Researcher: This site on a histidine kinase from Mizugakiibacter sediminis mixes nonpolar side chains with charged ones and exposed backbone, mostly on strands and loops. How does an antibody Fv cover the greasy parts while satisfying the polar groups it takes out of water?

The target sequence is: MRVGELCNREVVFVRSDETARAAAEVMREFHVGDVVVVVERNGRNMPAGVVTDRDLAIEVVAKGVDPDAITAGDMITQRVVCAELEESYADVLDRMRRAGVRRMPVVDVHGALVGILALDDVLRFVSQQLAEIAQLITVQPQREAMVRA

The starting Fv is: VH: QVQLQESGPGLVKPSETLSLTCTVSGGSIRLKFWSWIRQPPGKGLEWIGYILDNAIIVYNPSLKSRVTISVDTAKNQFSLNLNSVTAADTAVYYCARLLDVYSSSSGNEDNEDVWGQGTPVTVSS VL: DIVMTQSPLSLPVTPGEPASMSCRSSQSLLDSKGNNYLDWYLQKPGQSPQLLIYLASKRASGVSDRFSGSGSGTNFTLKISRVEAEDVGVYYCMQDKDTPYTFGPGTKVDIK

Folding the sequences together gives this model.
């Protein structure tokens, strides 16, 4: 039930000093609409923000800025909201709702990026729990029929 | 060159909140790791935590329940709040930008270890 | 937490002579890339700590070549080839491999 058990450990990121063009190329290569922007601290990648394809459209294309002249770090306009490995998924859902986000970078105790938690991952887990509860309802009538037989 | 200066009250009453601010000059606060460290009288150094742009905050577990670190990018400052203080929290408090291996590898001006002068804080009635 | 220890805790020295002190960590400070995340600081009386050595063996900018660091894993040494009067103070080792970052108790260097 912890974030570390639910999250996707393969996360797409760029360094903060990489260009906006590089961020767009990563989005194209990995077929994603956003990338985590990281800053390295002693061999660990620490999330500093998220850049989306919408950010690229608005801040680069619409403004006519050279995509090689602006960095992913320059494009961060919102603070990133992260989840910790040892958090319950319920606490993260509450934070997702308050922040209005469907995906959160997941960090370890050192603040290093180790994964990403999407609403889809949580929905899959909750759906599995509902399916197990539904089986108990089905089993109970069958058990009653067997006992009375 | 980047310089750090701590500010805040030098006397705090028990059970109240200690609030300190570090002003960063000569460089941008963005996308850097900023630390608070303290030193009780006649004792060694204790790392309190660090912050990256209010995005990643890591606290010493010994203080995590009472400490908040934050950044104000508009003022180029970062801050420390320590709740429910006792006499054990009496110390000199330092703000610092600790050396980063990445910065050292790149050879830029942000590859230096920088400390403030330290500000003494006494917790007493 | 990674516990840092230092010896000796007090080191009386004679100007012009070499000095040596050690630092030990409860866990290896060596990462998979071969880096040892061990720093040495000097805190002179009444001053903030100043970085002398980082990554176990690299001198910080502006630090005299009289200072050298060595060691790997869990055992580290700081050496001063010729002690000067301005070297008086407390020398701390610090690990920044894993949070919480932790300091040793210090080696106090005084003139005999």
């Amino acid at each position: 039930m912890r974030v570390g058990e639910l999250c996707n450990r393969e996360v797409v990121f760029v360094r903060s000093d990489e260009t906006a063009r590089a961020a767009a190329e990563v989005m194209r290569e990995f077929h994603v609409g956003d990338v985590v922007v990281v800053v390295e601290r002693n061999g660990r990648n620490m999330p500093a923000g998220v850049v989306t394809d919408r950010d690229l459209a608005i801040e680069v294309v619409a403004k006519g800025v050279d995509p090689d002249a602006i960095t992913a770090g320059d494009m961060i306009t919102q603070r990133v909201v992260c989840a910790e490995l040892e958090e319950s998924y319920a606490d993260v859902l509450d934070r997702m709702r308050r922040a209005g986000v469907r995906r959160m970078p997941v960090v370890d105790v050192h603040g290093a990026l180790v994964g990403i938690l999407a609403l889809d991952d949580v929905l899959r887990f909750v759906s599995q729990q509902l399916a197990e509860i539904a089986q108990l309802i089905t089993v109970q009538p069958q058990r009653e029929a067997m006992v009375r037989a | 060159q980047v310089q750090l200066q701590e500010s805040g009250p030098g006397l705090v009453k028990p059970s109240e909140t200690l609030s300190l601010t570090c002003t960063v000059s000569g460089g941008s606060i963005r996308l850097k790791f900023w630390s608070w460290i303290r030193q009780p009288p006649g004792k060694g150094l204790e790392w309190i935590g660090y912050i990256l742009d209010n995005a990643i905050i890591v606290y010493n577990p010994s203080l995590k329940s009472r400490v908040t670190i934050s950044v104000d990018t508009a003022k180029n400052q970062f801050s420390l709040n320590l709740n429910s203080v006792t006499a054990a929290d009496t110390a000199v408090y330092y703000c610092a930008r600790l050396l980063d291996v990445y910065s050292s590898s790149s050879g830029n001006e942000d590859n230096e270890d920088v400390w403030g002068q330290g500000t003494p804080v006494t917790v007493s009635s | 937490d990674i516990v840092m220890t230092q010896s000796p805790l007090s080191l009386p020295v004679t100007p012009g002579e070499p000095a040596s002190m050690s630092c030990r960590s409860s866990q290896s400070l060596l990462d998979s890339k071969g880096n040892n995340y061990l720093d040495w600081y000097l805190q002179k009386p009444g001053q903030s700590p100043q970085l002398l050595i980082y990554l176990a063996s690299k001198r910080a900018s502006g630090v005299s070549d009289r200072f050298s660091g060595s060691g790997s894993g869990t055992n580290f040494t700081l050496k001063i080839s010729r002690v000067e009067a301005e070297d008086v103070g407390v020398y701390y080792c610090m690990q920044d491999k894993d949070t919480p970052y932790t300091f040793g108790p210090g080696t106090k260097v005084d003139i005999k």

Modeller: The structures and binding outcomes discussed here are all computed predictions, not measurements. HC and LC mark the binder's heavy and light chain residues, and unprefixed residues belong to the target. Numbering runs sequentially along each chain, not by an antibody scheme.

Researcher: What does HC Leu31Gln do in CDR-H1?

Modeller: Predicted affinity decreases sharply. Leucine rests against target Val39 and Gly73. Glutamine hydrogen-bonds to Ser16 and the Gly73 backbone but leaves Val39, and LC Tyr101 loses its bond to Arg41. The new polar contacts apparently cannot repay those losses.

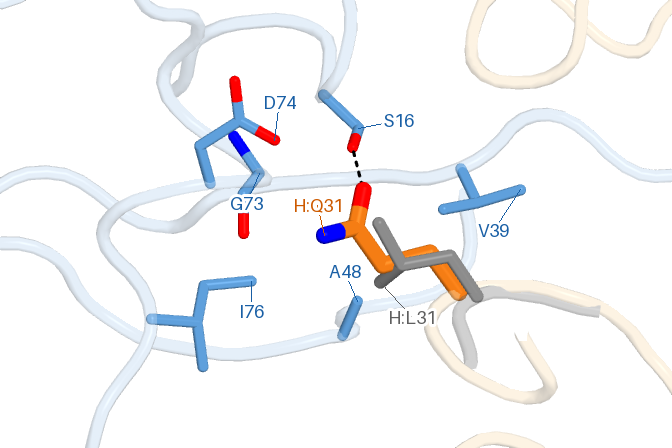
HC Leu31Gln near target Ser16, Val39 and Gly73, with the old side chain gray, the new one orange and target residues blue. These views use one predicted model apiece and draw its polar contacts as dashes; the text follows the consensus of the predictions, so the two can differ.

Researcher: And LC Asp98Glu, in CDR-L3?

Modeller: It decreases predicted affinity. Both acids touch target His110, but glutamate loses the salt bridge to Arg44, and neighboring LC Thr99 loses its hydrogen bond to His110. The extra methylene probably puts the charge out of position.

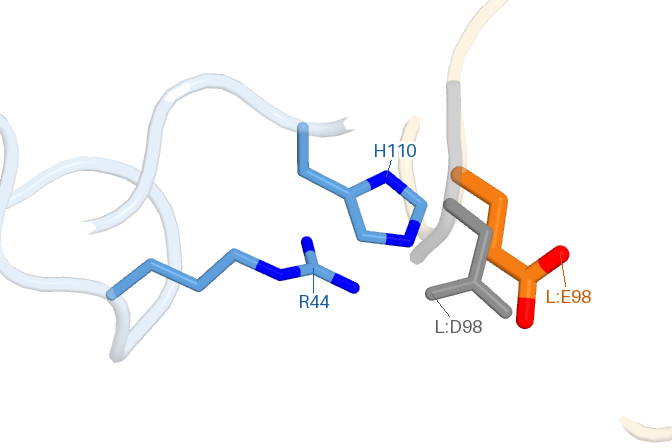
LC Asp98Glu with target Arg44 and His110.

Researcher: What about HC Tyr102Phe, in CDR-H3?

Modeller: Predicted affinity stays about level. Tyrosine only grazes target Glu40, while phenylalanine lies against Glu40 and Asn42. A ring against these polar residues seems to add little.

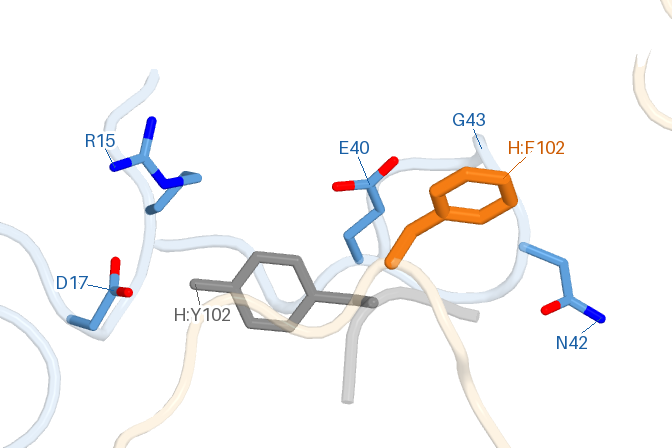
HC Tyr102Phe beside target Glu40 and Asn42.

Researcher: How does LC Lys97Tyr fare in CDR-L3?

Modeller: There is no real change in predicted affinity. Either residue bonds to target Arg44 through its own backbone, which may explain the tolerance despite some shifts in HC contacts. The starting design remains the running best.

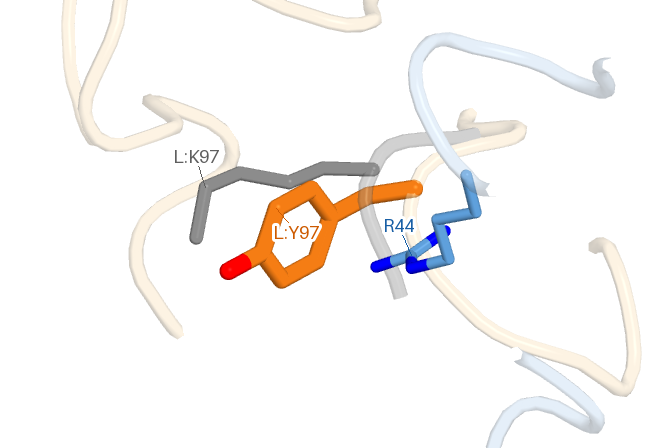
LC Lys97Tyr next to target Arg44.

Researcher: Suppose HC Leu31Val comes with HC Leu52Arg in CDR-H2.

Modeller: Predicted affinity decreases for this variant. The shorter valine loses steady contact with the target. Arginine keeps the leucine's contact with Val39 but leaves Ala48, and it brings charge to a nonpolar patch. Either edit could be responsible.

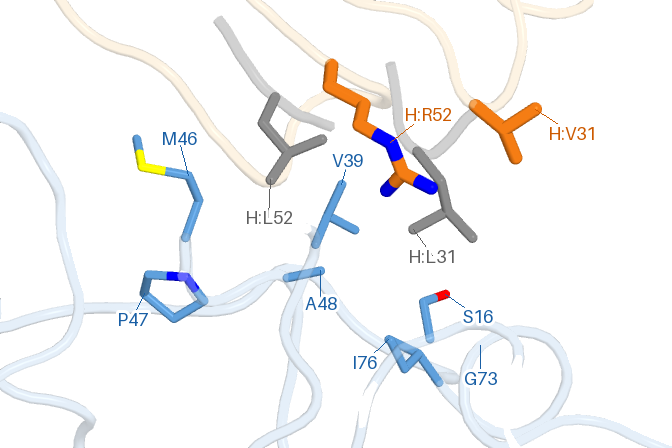
HC Leu31Val and HC Leu52Arg with target Val39, Ala48 and Gly73.

Researcher: And HC Leu52Gly alone?

Modeller: The decrease in predicted affinity is large. No reliable bound arrangement emerges, so there are no new contacts to interpret. Plausibly, removing the side chain that covers target Val39 and Ala48 takes away an anchor and loosens the loop.

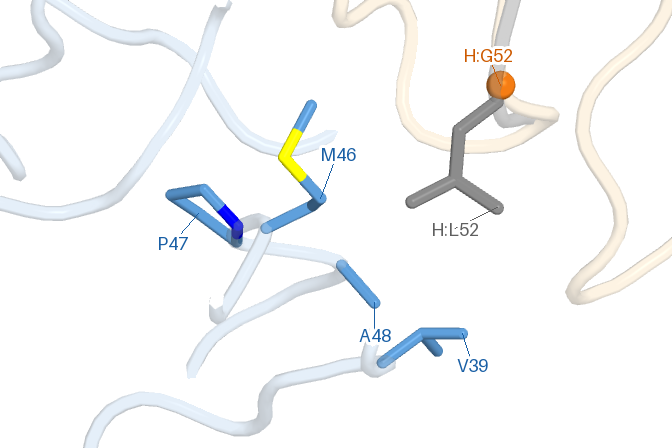
HC Leu52Gly near target Val39, Met46 and Ala48.

Researcher: What happens with HC Tyr102Lys?

Modeller: Predicted affinity increases, making this variant the running best. Where tyrosine hardly reaches target Glu40, lysine hydrogen-bonds to its backbone, and the backbone of HC Ser103 also bonds to Glu40. Since phenylalanine makes little difference, a flexible, positive donor seems to suit this spot better than a ring.

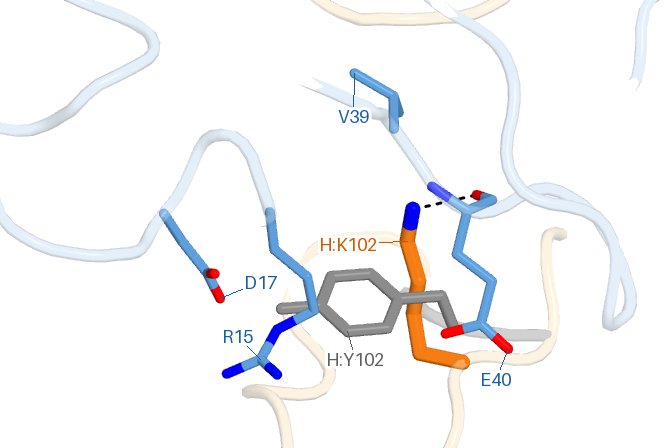
HC Tyr102Lys with target Asp17, Val39 and Glu40.

Researcher: On that background, what about HC Phe33Pro in CDR-H1 with HC Leu98Gly in CDR-H3?

Modeller: Together they decrease predicted affinity greatly. Phenylalanine spans target Val39, Arg41 and Met46, whereas proline reaches only Arg41. The backbone bonds from HC positions 98 and 99 to Arg41 also vanish. Both proline and glycine can reshape a loop, so the blame cannot be assigned.

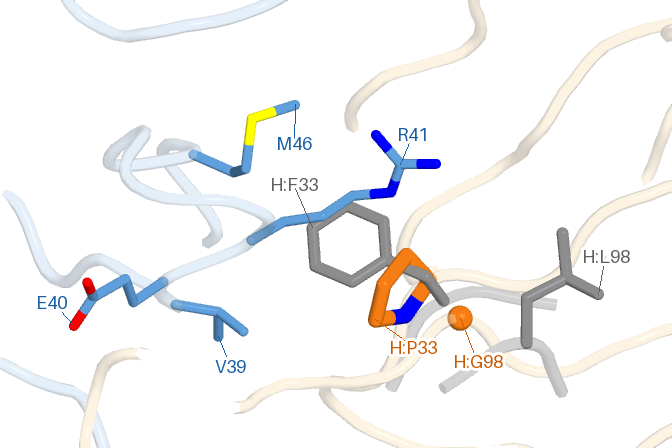
HC Phe33Pro and HC Leu98Gly near target Val39, Arg41 and Met46.

Researcher: How does HC Leu52Ile compare with the running best?

Modeller: Its predicted affinity decreases. Isoleucine gives up target Val39 and Ala48 and merely brushes Met46, while HC Ser103 loses its bonds to Glu40. The isomers are similarly greasy, so leucine's shape probably matters, with its branch farther from the backbone.

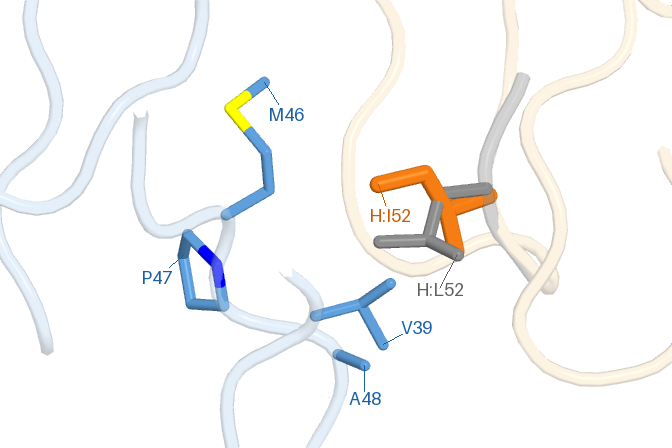
HC Leu52Ile beside target Val39, Met46 and Ala48.

Researcher: Take HC Leu31Tyr with LC Tyr37Phe in CDR-L1.

Modeller: Predicted affinity decreases steeply. The new HC tyrosine keeps target Val39 and Gly73, adding Ala48 and a bond to the Gly73 backbone. The LC phenylalanine still touches Asn42 but has no hydroxyl to bond to its backbone. That loss may be the cost, though the bulkier HC residue could also contribute.

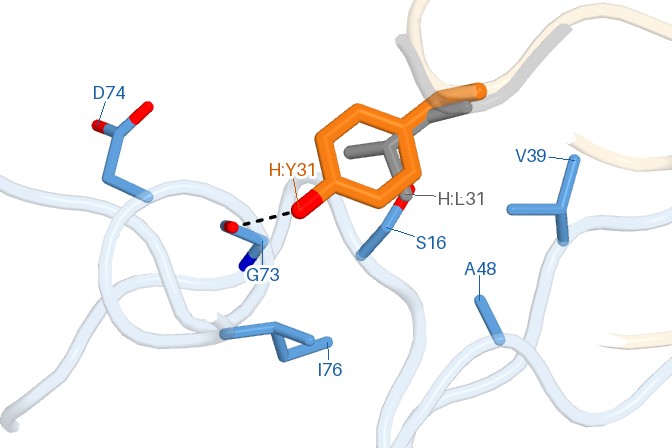
HC Leu31Tyr with target Val39, Ala48 and Gly73.

Researcher: And HC Arg30Tyr in CDR-H1 with LC Tyr37Thr?

Modeller: This pair also brings a large decrease in predicted affinity. Tyrosine preserves arginine's bond to the target Gly73 backbone, but threonine falls out of contact with Asn42. CDR-H3 loses bonds along Glu40, Arg41 and Asn42, which a new salt bridge from LC Lys33 to Glu40 apparently cannot offset. Suspicion again falls on losing LC Tyr37, though neither variant isolates it.

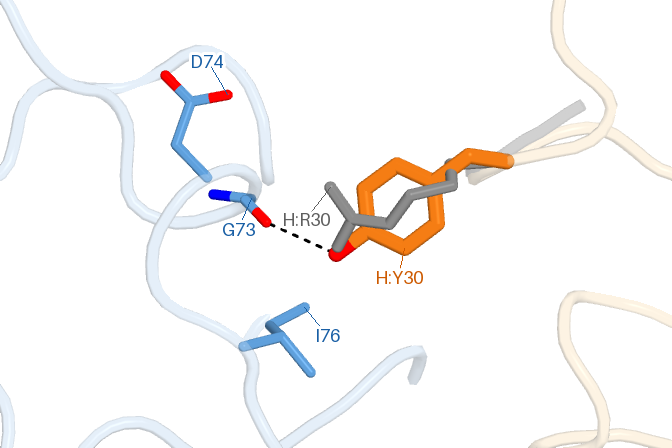
HC Arg30Tyr near target Gly73, Asp74 and Ile76.

Researcher: What of HC Leu99Val with LC Tyr101Phe, in the CDR3 loops?

Modeller: Predicted affinity is essentially unchanged, so neither is kept. Valine retains the backbone bond to target Arg41, and phenylalanine leans on Arg41 where tyrosine hydrogen-bonds to it. This hydroxyl looks dispensable.

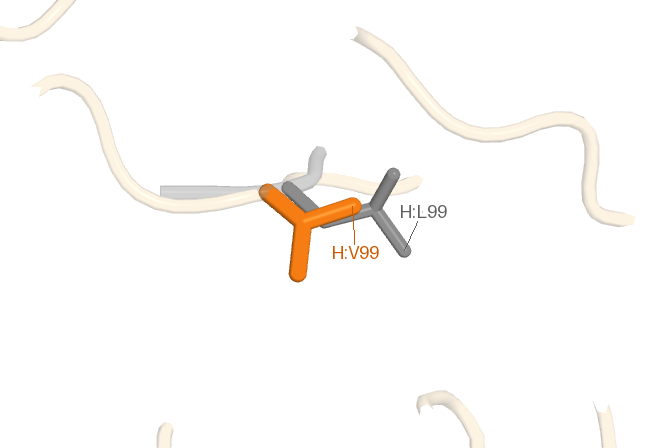
HC Leu99Val, with no target residue near enough to be drawn.

Researcher: Consider HC Ala55Val in CDR-H2 with HC Asp100Asn in CDR-H3.

Modeller: The pair increases predicted affinity, and both edits join HC Lys102 in the running best. Valine keeps target Ala48 and extends to Val80. Asparagine stays against Arg41 and bonds to the Glu40 backbone, although HC Lys102 loses its own bond there. Fuller nonpolar coverage could help, as could an amide donor that aspartate lacks.

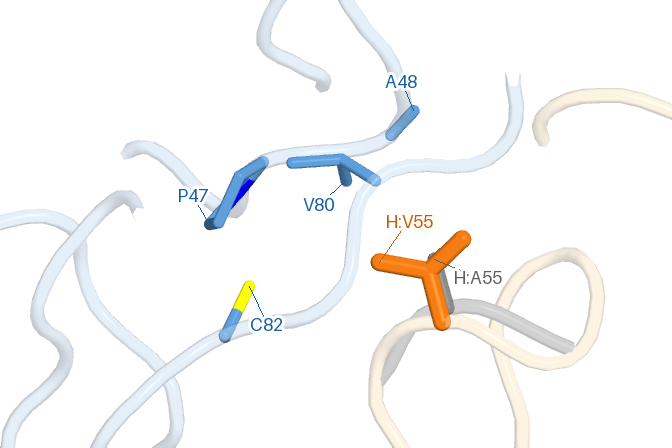
HC Ala55Val with target Pro47, Ala48 and Val80.

Researcher: What follows from HC Phe33Asp with HC Ser106Arg in CDR-H3?

Modeller: Predicted affinity hardly moves, and the running best stands. Aspartate trades the ring's broad contact for a salt bridge to target Arg41, while LC Asp96 loses its bridge to that residue. Arginine drops serine's bond to Asp17. Gains and losses may cancel, but the contacts do not clearly explain the tolerance.

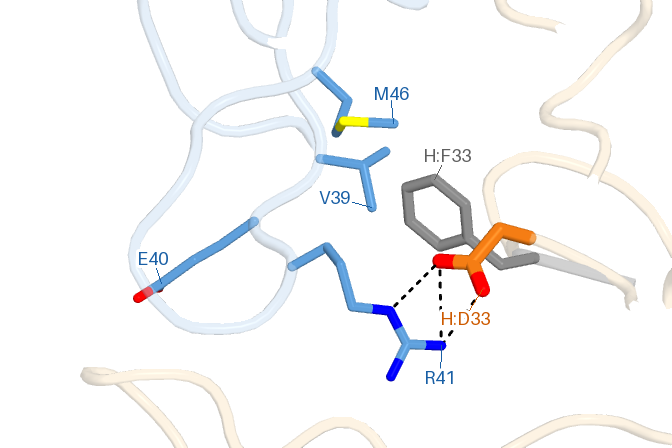
HC Phe33Asp beside target Val39, Arg41 and Met46.

Researcher: And HC Asn54Asp, in CDR-H2?

Modeller: It leaves predicted affinity about the same and is not carried forward. A glancing contact with target Arg79 becomes a salt bridge, while HC Leu52 slips off Ala48. The cost of taking those charges out of water may offset their attraction.

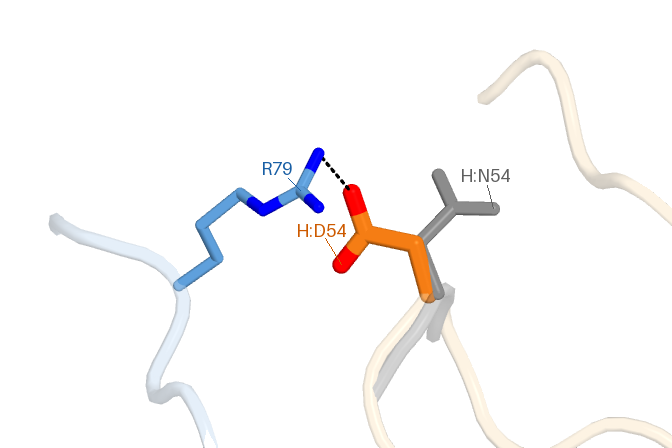
HC Asn54Asp with target Arg79.

Researcher: How about HC Tyr50Met with HC Ile56Thr, both in CDR-H2?

Modeller: Predicted affinity increases, and both are kept. Methionine settles against target Met46, which tyrosine only skims. Threonine keeps Gly111, adds Met46, and replaces isoleucine's nonpolar contact with Pro47 by a hydrogen bond to its backbone. Framework HC Lys64 also gains a salt bridge to Glu84. The slimmer side chains may fit this strand better, but neither earns the credit alone.

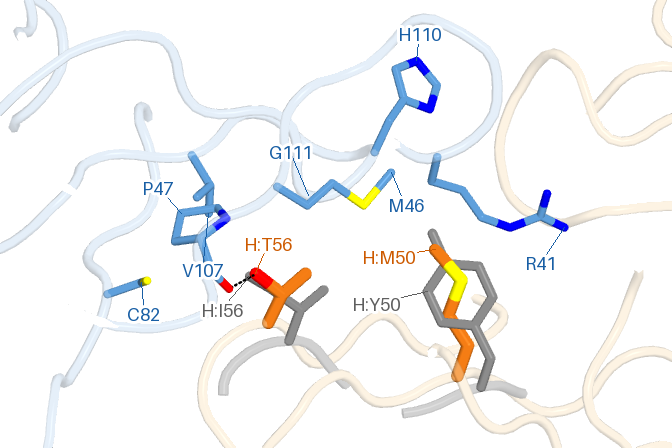
HC Tyr50Met and HC Ile56Thr near target Met46, Pro47 and Gly111.

Researcher: Which design is best overall?

Modeller: The one carrying HC Tyr50Met, HC Ala55Val, HC Ile56Thr, HC Asp100Asn and HC Tyr102Lys. Its predicted affinity is far above the start's, and its interface is modelled with confidence.

Its sequence is: VH: QVQLQESGPGLVKPSETLSLTCTVSGGSIRLKFWSWIRQPPGKGLEWIGMILDNVTIVYNPSLKSRVTISVDTAKNQFSLNLNSVTAADTAVYYCARLLNVKSSSSGNEDNEDVWGQGTPVTVSS VL: DIVMTQSPLSLPVTPGEPASMSCRSSQSLLDSKGNNYLDWYLQKPGQSPQLLIYLASKRASGVSDRFSGSGSGTNFTLKISRVEAEDVGVYYCMQDKDTPYTFGPGTKVDIK

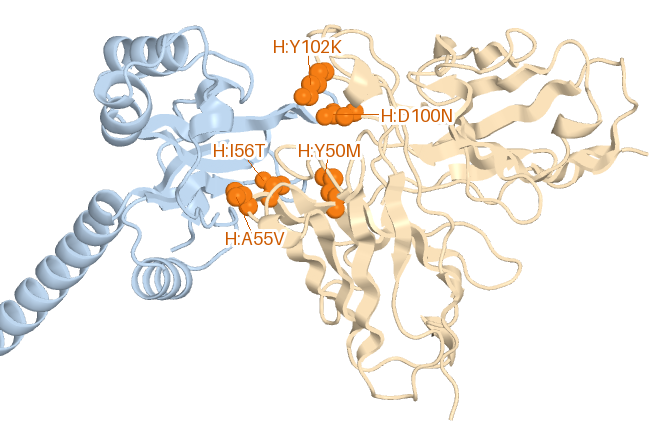
The final complex, with the target pale blue, the binder pale orange and side chains that differ from the start as orange spheres.

Researcher: So what does this target want from a binder?

Modeller: Over target Val39, Met46, Ala48 and Val80, the predictions favor fitted nonpolar side chains: HC Leu31 and HC Leu52, plus HC Met50 and HC Val55 on the evidence of paired edits. HC Phe33 also covers this patch, though aspartate is tolerated in one pairing.

Around the target backbone at Glu40, Asn42 and Pro47, they favor hydrogen-bond donors: HC Lys102 and, less certainly, HC Asn100, LC Tyr37 and HC Thr56. Short acids, LC Asp96 and LC Asp98, pair with Arg41 and Arg44.

They disfavor replacing either of those leucines, lengthening LC Asp98, or combining proline at HC 33 with glycine at HC 98. An added hydrogen bond or salt bridge does not by itself ensure higher predicted affinity, especially when nonpolar contact is given up for it.